The binder covers a patch of a YceI family protein from Cytophagales in which a short helical stretch near the N-terminus is joined by strand and loop residues. This surface mixes hydrophobic and aromatic side chains with polar and charged ones.

Target sequence: MTIIFNYLFTQTRDGFITRVPVRIQAGGLLEKGINLDTFNLNGVDLHQWMGKSLDVDIEGGIYSISGLADQ

Starting antibody Fv: VH: EVQLVQSGAEVKKPGESLKISCKGSGYNFAKIGLGWVRQMPGKGLEWMGDILPGPNIITYSEKFKVQVTISADKSISTAYLQWSSLKASDTAMYYCARDNDPSTKNFVLGLEYWGQGTLVTVSS VL: DIVMTQTPLSLSVTPGQPASISCRSSQSLLYNNGINVLHWYLQKPGQSPQLLIYKGSNRASGVPDRFSGSGSGTDFTLKISRVEAEDVGVYYCSQTYQDPYTFGQGTKVEIK

Folding the sequences together gives this model.
Amino acid sequence: MTIIFNYLFTQTRDGFITRVPVRIQAGGLLEKGINLDTFNLNGVDLHQWMGKSLDVDIEGGIYSISGLADQ
Amino acid sequence: EVQLVQSGAEVKKPGESLKISCKGSGYNFAKIGLGWVRQMPGKGLEWMGDILPGPNIITYSEKFKVQVTISADKSISTAYLQWSSLKASDTAMYYCARDNDPSTKNFVLGLEYWGQGTLVTVSS
Amino acid sequence: DIVMTQTPLSLSVTPGQPASISCRSSQSLLYNNGINVLHWYLQKPGQSPQLLIYKGSNRASGVPDRFSGSGSGTDFTLKISRVEAEDVGVYYCSQTYQDPYTFGQGTKVEIK
């Protein structure tokens, strides 16, 4: 399904905090409330996803993000 | 036309439960977030939290997290704000407000459309 | 939490005169893409708040061009070039940069 980035992450000064448990592409589980201020995840710059639709699979309350949704 | 229609004013006693509603129309209810905002008498506006109804993503302000429950019923395009035990300090106007349409370019979150408000009065 | 501070808190204006309201945030509201995530609302007496300006300087649909927003980062200004009777009410700035969303204290605008 598609979910807009801004519903999965809140912005901080230098990065983002997860609003729900996520996996970014084939990465490990990031629990709700994890601060992402200090590194890119799996080569992804989350700033480039801001305001955009993401392709998301939801299973067991975990939001697995495969990337930008088809446009 | 986008419209948010809230349930009517409530007069309650301390300790009673309450569930107020906000019915959205004129847009895809499941795809756009809907927030709740409190306005206490003589005070400004306070964001309480929001819900994205499709995936049921609910976020609370820490101030309100244990005081209220936010929910939605997608089948009737209705969001809810709920108390299990009201206090006199819950006396306020409560607004629902819909986010900007995420299909627009340069999207940022923002409260674009507002319901008419529900006055909740809690007194002995 | 991001604190939003408005000045003045009350403003009494003769019809036809300009008005200016300042809003300061406790941290920058500027995304890396150059967008200021700051909005202005007007709550007319007895009404719900209504969106007036979004993203710092964009007028919402139906808002007269006598309203303008400016500023960036932490300092923002709402200007009304010629105040009219229908402009009375309480003006709020608001940020949706990060959770929790927060509002300024409000500026009450009255006609002399």
């Amino acid at each position: 399904m598609t979910i807009i980035f801004n519903y999965l992450f809140t912005q901080t000064r230098d990065g983002f905090i997860t609003r729900v448990p996520v996996r970014i592409q084939a990465g490990g589980l990031l629990e709700k409330g994890i601060n992402l201020d200090t590194f890119n995840l799996n080569g992804v710059d989350l700033h480039q996803w801001m305001g955009k639709s993401l392709d998301v699979d939801i299973e067991g309350g975990i939001y697995s993000i495969s990337g930008l949704a088809d446009q | 036309e986008v419209q948010l229609v809230q349930s009517g004013a409530e007069v309650k006693k301390p300790g009673e439960s309450l569930k107020i509603s906000c019915k959205g129309s004129g847009y895809n209810f499941a795809k756009i977030g809907l927030g709740w905002v409190r306005q206490m008498p003589g005070k400004g506006l306070e964001w309480m939290g929001d819900i994205l109804p499709g995936p049921n993503i609910i976020t609370y302000s820490e101030k309100f997290k244990v005081q209220v429950t936010i929910s939605a019923d997608k089948s009737i395009s209705t969001a809810y704000l709920q108390w299990s035990s009201l206090k006199a300090s819950d006396t306020a106007m409560y607004y629902c407000a819909r986010d900007n349409d995420p299909s627009t370019k340069n999207f940022v979150l923002g409260l674009e459309y507002w319901g008419q408000g529900t006055l909740v009065t809690v007194s002995s | 939490d991001i604190v939003m501070t408005q000045t003045p808190l009350s403003l009494s204006v003769t019809p036809g005169q300009p008005a200016s309201i300042s809003c300061r945030s406790s941290q920058s509201l500027l995304y890396n893409n150059g967008i200021n995530v700051l909005h202005w609302y007007l709550q007319k007496p007895g009404q719900s708040p209504q969106l007036l300006i979004y993203k710092g300087s964009n007028r919402a649909s139906g808002v007269p061009d006598r309203f303008s927003g400016s500023g960036s980062g932490t300092d923002f200004t709402l200007k009304i070039s010629r105040v009219e009777a229908e402009d009375v009410g309480v003006y709020y700035c608001s940020q949706t940069y990060q959770d929790p969303y927060t509002f300024g204290q409000g500026t009450k605008v009255e006609i002399k």

Structures and outcomes alike are computed, not measured, so read each binding effect as a prediction. Numbering is sequential along each chain, not by an antibody scheme.

Initially, the heavy-chain loops cover target I3, I4, N6, Y7, R19, V20 and Y63, while the light-chain loops reach T10, Q11, R19, H47 and M50. Each design makes one edit to the incumbent, the best design so far, and is compared with it.

## Design 1: heavy-chain I57

The edit is I to Y at position 57 in CDR-H2, where isoleucine nestles among target I3, Y7, V20 and Y63. The variant is predicted to bind far worse, and the incumbent stays. No reliable pose emerges, so we can only infer that the larger ring fits this hydrophobic cluster poorly.

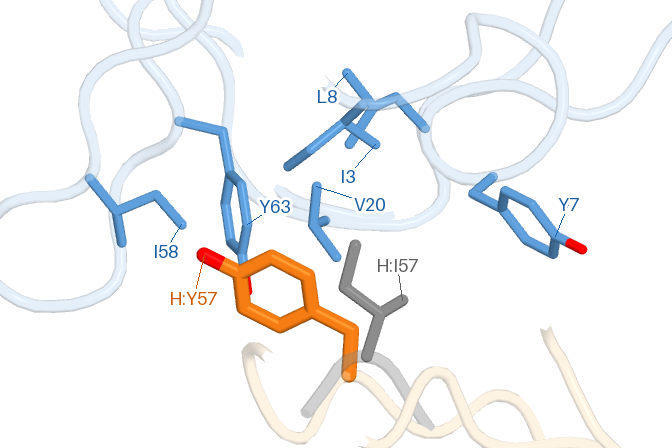
Heavy-chain I to Y at position 57, laid onto the earlier pose, with the old side chain gray, the new one orange, and target I3, Y7, V20 and Y63 among the blue residues. In every panel, a dashed line is a polar contact in that particular model; only those that persist from model to model count as bonds in the text.

## Design 2: light-chain N32

This CDR-L1 edit, N to R at position 32, replaces an asparagine resting against target H47. Predicted affinity moves upward, and the variant becomes the incumbent. Arginine also lies against H47, perhaps covering it better with its longer side chain. Elsewhere, heavy-chain contacts form with target T2, I3 and S53, while heavy-chain F107 leaves target I4 and light-chain D99 loses its salt bridge to target R19, so the gain may not be purely local.

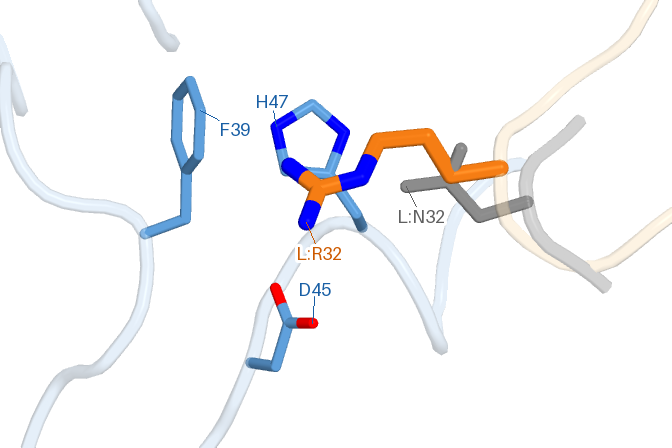
Light-chain N to R at position 32 near target F39, D45 and H47, with the old binder laid onto the new pose.

## Design 3: heavy-chain P55

Here the edit is P to S at position 55 in CDR-H2, where proline touches target M1 and Y63. One would expect the variant to bind about as tightly as the incumbent, which is kept. Serine touches Y63 and hydrogen-bonds to it, plausibly offsetting the lost M1 contact.

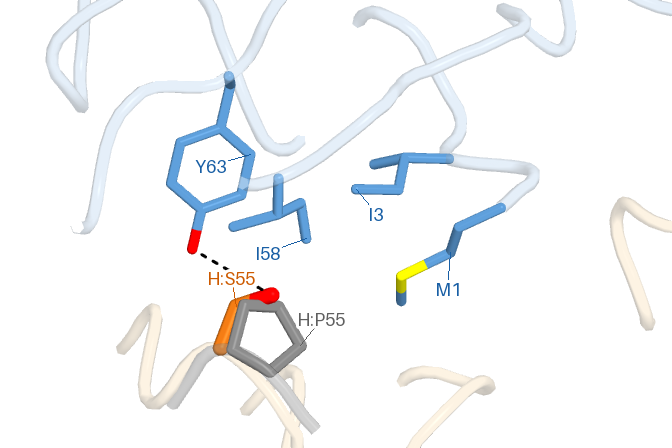
Heavy-chain P to S at position 55, with target M1, I3, I58 and Y63.

## Design 4: light-chain R32

The edit R to S at position 32 replaces the arginine lying against target H47. The variant is predicted to lose affinity, so arginine stays. Serine only grazes target Q11, H47 and M50, and the pose shifts. With arginine ahead of both asparagine and serine, reach seems to matter here.

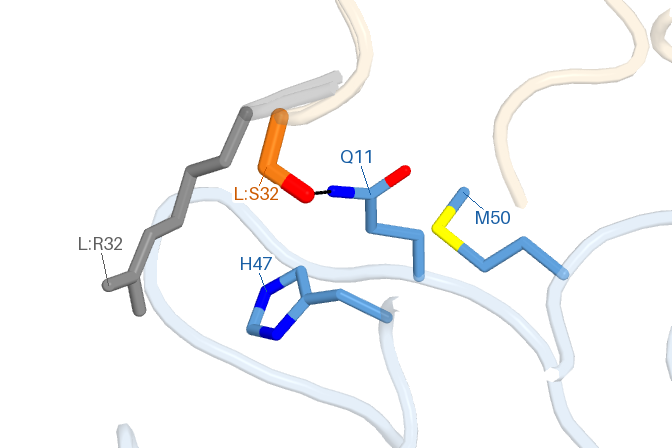
Light-chain R to S at position 32 near target Q11, H47 and M50, with the old binder laid onto the new pose.

## Design 5: light-chain Y31

The edit is Y to D at position 31 in CDR-L1, where tyrosine hydrogen-bonds to target N6 and leans on M50 and G51. The modelled variant binds better and becomes the incumbent. Aspartate retains only the M50 contact, but the binder repositions. Heavy-chain G33 regains a backbone hydrogen bond to target Y7, and heavy-chain D50 a salt bridge to target R19, although some other contacts go. The smaller residue may let the whole Fv settle more favorably.

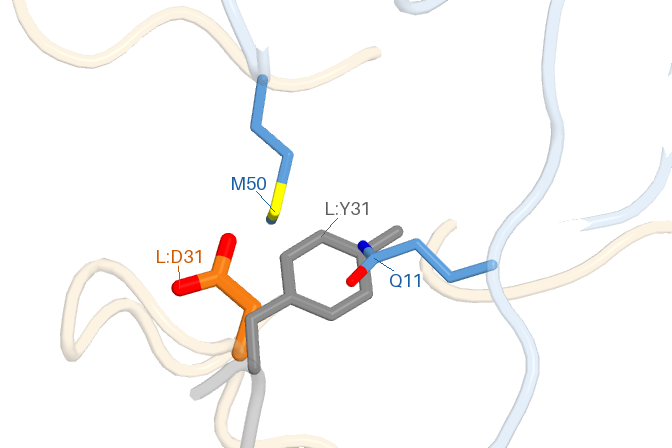
Light-chain Y to D at position 31 near target Q11 and M50, with the old binder laid onto the new pose.

## Design 6: heavy-chain A30

In CDR-H1, A to L at position 30 alters a residue with no consistent target contact. Computed affinity hardly moves, and the incumbent stands. Leucine finds no lasting partner either, which probably explains the indifference.

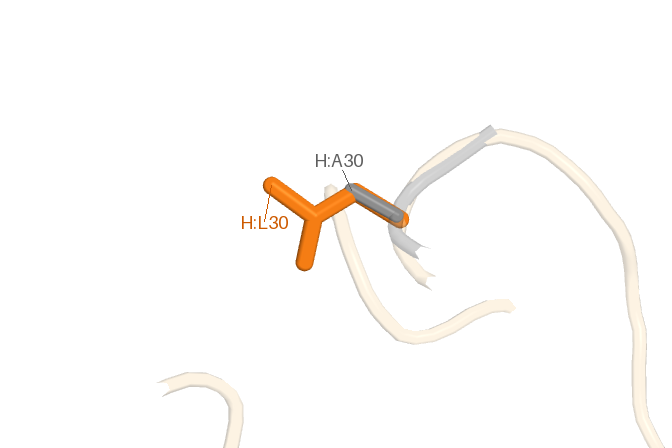
Heavy-chain A to L at position 30, with no target residue close enough to draw.

## Design 7: light-chain Y97

The edit is Y to L at position 97 in CDR-L3. Tyrosine sits against target Q11 and hydrogen-bonds to the backbone of T12. One would expect the variant to bind more weakly, so tyrosine remains. Leucine preserves the Q11 contact, but its side chain cannot form a hydrogen bond, a likely source of the loss.

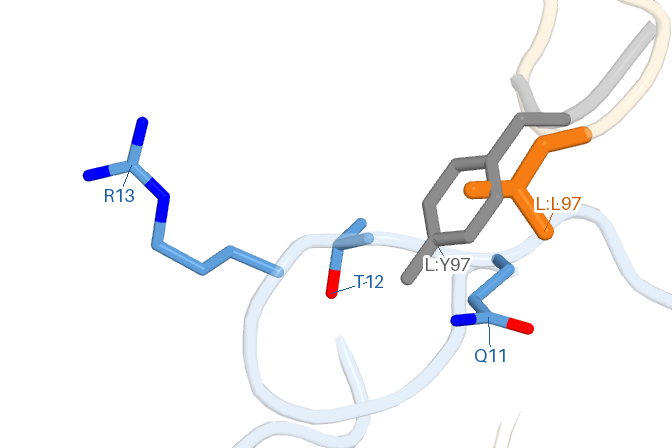
Light-chain Y to L at position 97, with target Q11, T12 and R13.

## Design 8: heavy-chain F107

In CDR-H3, F to A at position 107 replaces a ring that touches target I4, N6 and G51. The variant is predicted to lose a great deal of affinity and is set aside. Alanine merely brushes target G51 and S53. The pose shifts, breaking the heavy-chain D50 salt bridge and the light-chain Y97 bond to target T12. The ring probably both buries surface and steadies the binder's orientation.

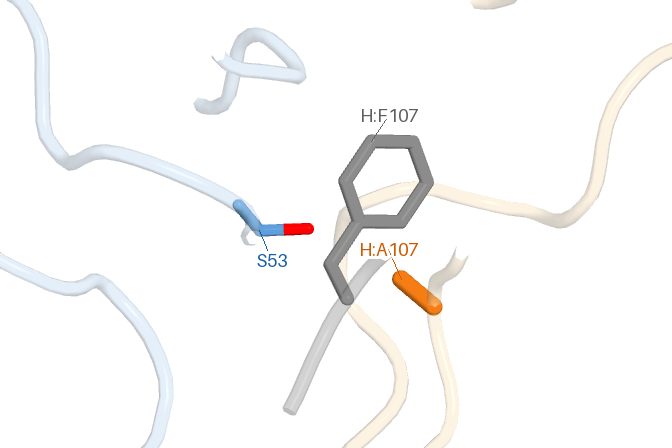
Heavy-chain F to A at position 107 near target S53, with the old binder laid onto the new pose.

## Design 9: heavy-chain L109

This CDR-H3 edit is L to W at position 109, where leucine meets target N6 and Y7 in the helix. The modelled variant binds far worse, so leucine stays. Tryptophan keeps Y7 but loses N6, while heavy-chain F107 picks up new contacts. Those changes do not readily explain so large a drop, though the bulky ring may strain the loop.

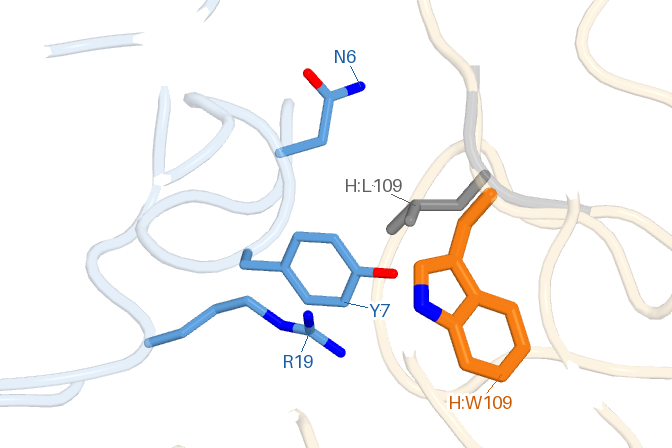
Heavy-chain L to W at position 109, with target N6, Y7 and R19.

## Design 10: heavy-chain G33

The edit is G to V at position 33 in CDR-H1, where the glycine backbone hydrogen-bonds to target Y7. Predicted affinity moves sharply downward, and glycine is retained. Valine keeps the bond and presses against Y7, but heavy-chain F107 loses target I4 and N6, and heavy-chain P55 loses its backbone bond to target Y63. Despite some new contacts, a branched side chain probably crowds the helix or distorts the loop.

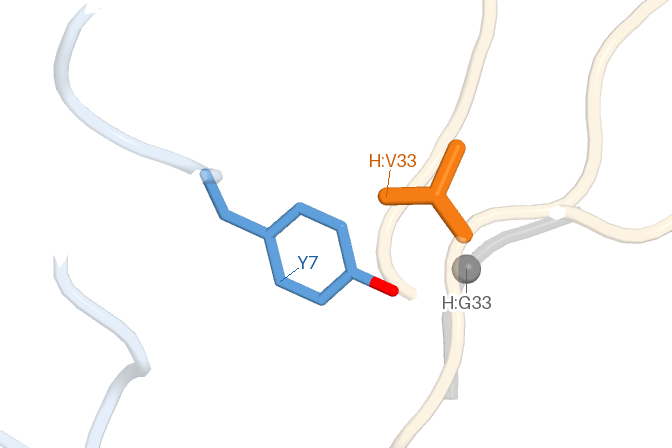
Heavy-chain G to V at position 33, with target Y7.

## Design 11: heavy-chain I58

In CDR-H2, I to D at position 58 alters a residue that only skims target K32. One would expect about equally tight binding, and the incumbent is unchanged. Aspartate likewise skims K32, with no salt bridge. The opposite charges are presumably too poorly placed to help.

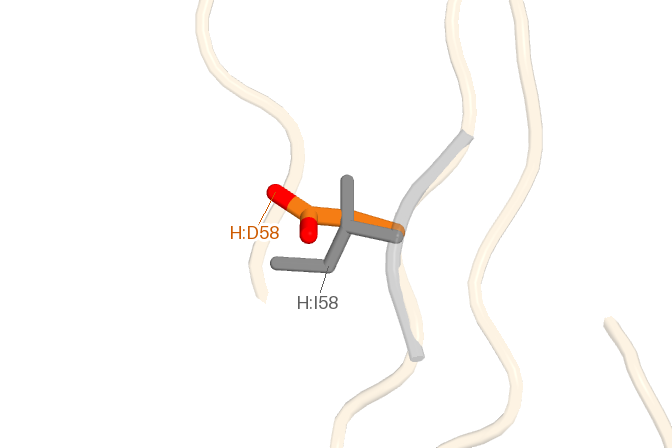
Heavy-chain I to D at position 58, with no target residue near enough to show.

## Design 12: light-chain Y97

The edit Y to S at position 97 replaces the tyrosine that contacts target Q11 and the T12 backbone. A large loss of affinity is predicted, and tyrosine again stays. Serine scarcely reaches target T10 and Q11. Leucine gives up the hydrogen bond and serine the packing as well, suggesting that both contribute.

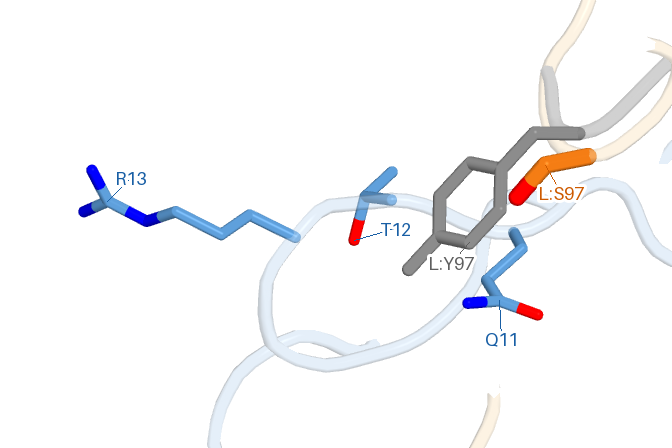
Light-chain Y to S at position 97, with target Q11, T12 and R13.

## Design 13: heavy-chain L52

Here the edit is L to F at position 52 in CDR-H2, where leucine rests on target Y7. The variant is predicted to bind worse and is not kept. Phenylalanine touches both target Y7 and I3, so contacts alone do not explain the loss. A rigid ring may fit less comfortably beside Y7.

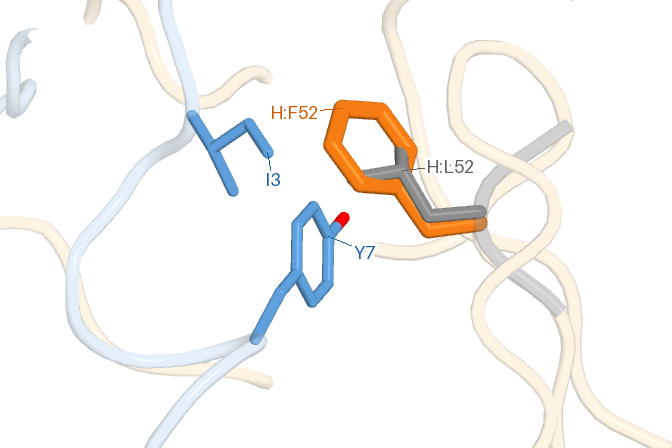
Heavy-chain L to F at position 52, with target I3 and Y7.

## Design 14: light-chain N33

In CDR-L1, N to W at position 33 replaces a residue in glancing contact with target H47 and M50. Computed affinity falls steeply, leaving the incumbent in place. The variant cannot be placed on the target with confidence, so a lack of room for tryptophan is only a guess.

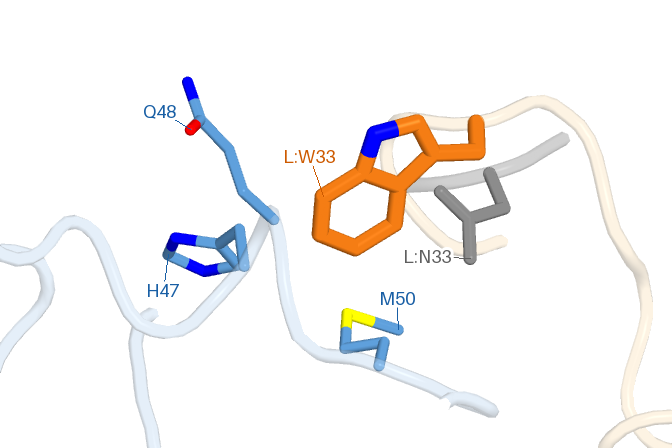
Light-chain N to W at position 33, laid onto the earlier pose, with target H47, Q48 and M50.

## Design 15: heavy-chain D99

The edit is D to N at position 99 in CDR-H3, where aspartate hydrogen-bonds to target Y7. One would expect the variant to bind more tightly, and it becomes the incumbent. Asparagine keeps the bond and also lies against Y7. A neutral amide is probably easier to bury beside this ring than a charged carboxylate.

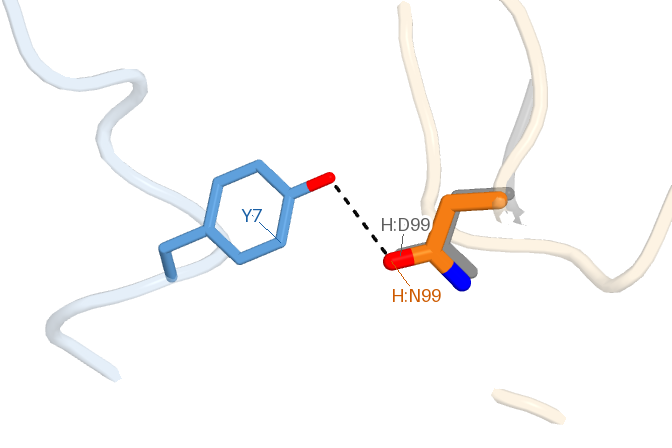
Heavy-chain D to N at position 99, with target Y7.

## Design 16: heavy-chain L34

This CDR-H1 edit, L to I at position 34, alters a residue without a stable target contact. The variant is predicted to keep roughly the incumbent's affinity and is not carried forward. Isoleucine also stays off the target, and heavy-chain I57 loses touch with target V20 at little apparent cost.

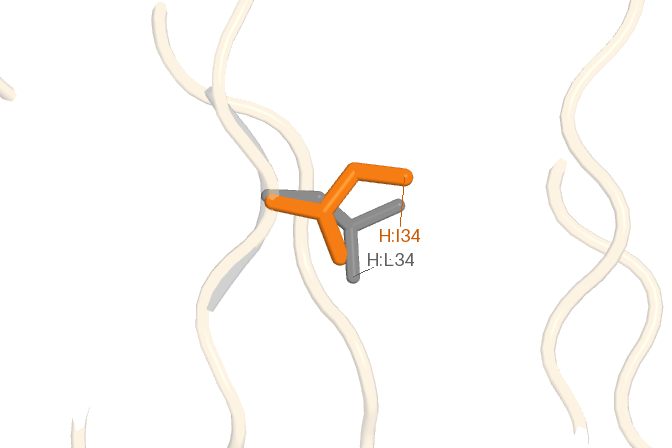
Heavy-chain L to I at position 34, with no target residue close enough to appear.

## What the predictions favor

The best design overall is design 15, combining light-chain Y to D at position 31, light-chain N to R at position 32 and heavy-chain D to N at position 99. It is predicted to bind far better than the start, with a confidently modelled interface.

Its sequence: VH: EVQLVQSGAEVKKPGESLKISCKGSGYNFAKIGLGWVRQMPGKGLEWMGDILPGPNIITYSEKFKVQVTISADKSISTAYLQWSSLKASDTAMYYCARNNDPSTKNFVLGLEYWGQGTLVTVSS VL: DIVMTQTPLSLSVTPGQPASISCRSSQSLLDRNGINVLHWYLQKPGQSPQLLIYKGSNRASGVPDRFSGSGSGTDFTLKISRVEAEDVGVYYCSQTYQDPYTFGQGTKVEIK

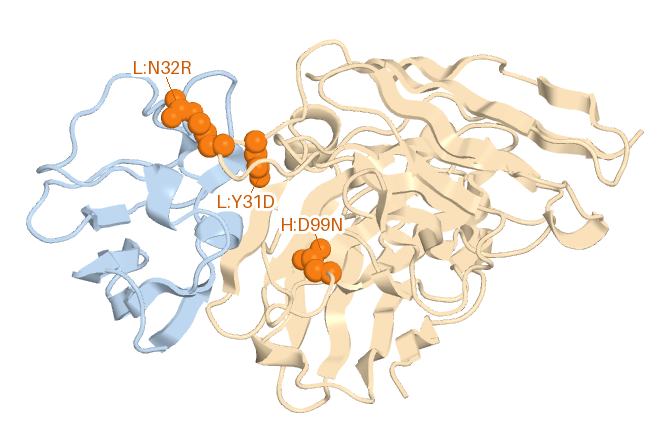
The whole final complex, with the target pale blue, the binder pale orange and side chains that differ from the start as orange spheres.

The predictions favor a close fit around target Y7: heavy-chain glycine at 33, leucines at 52 and 109, and a neutral hydrogen-bonding amide at 99. Alongside, they favor aliphatic heavy-chain I57 against target I3, V20 and Y63, and aromatic heavy-chain F107 across target I4, N6 and G51. Heavy-chain D50 and light-chain D99 form salt bridges with target R19, though neither is tested by an edit.

Among light-chain positions, the preferences are aspartate over tyrosine at 31, a long arginine at 32 against target H47, and tyrosine at 97 to both cover target Q11 and reach the T12 backbone.

The edits tried at heavy-chain 30, 34, 55 and 58 make little predicted difference. The predictions argue against shrinking heavy-chain F107 or light-chain R32 and Y97, and against adding bulk at heavy-chain 33, 52, 57 and 109 or light-chain 33, even where the larger residue brings new contacts.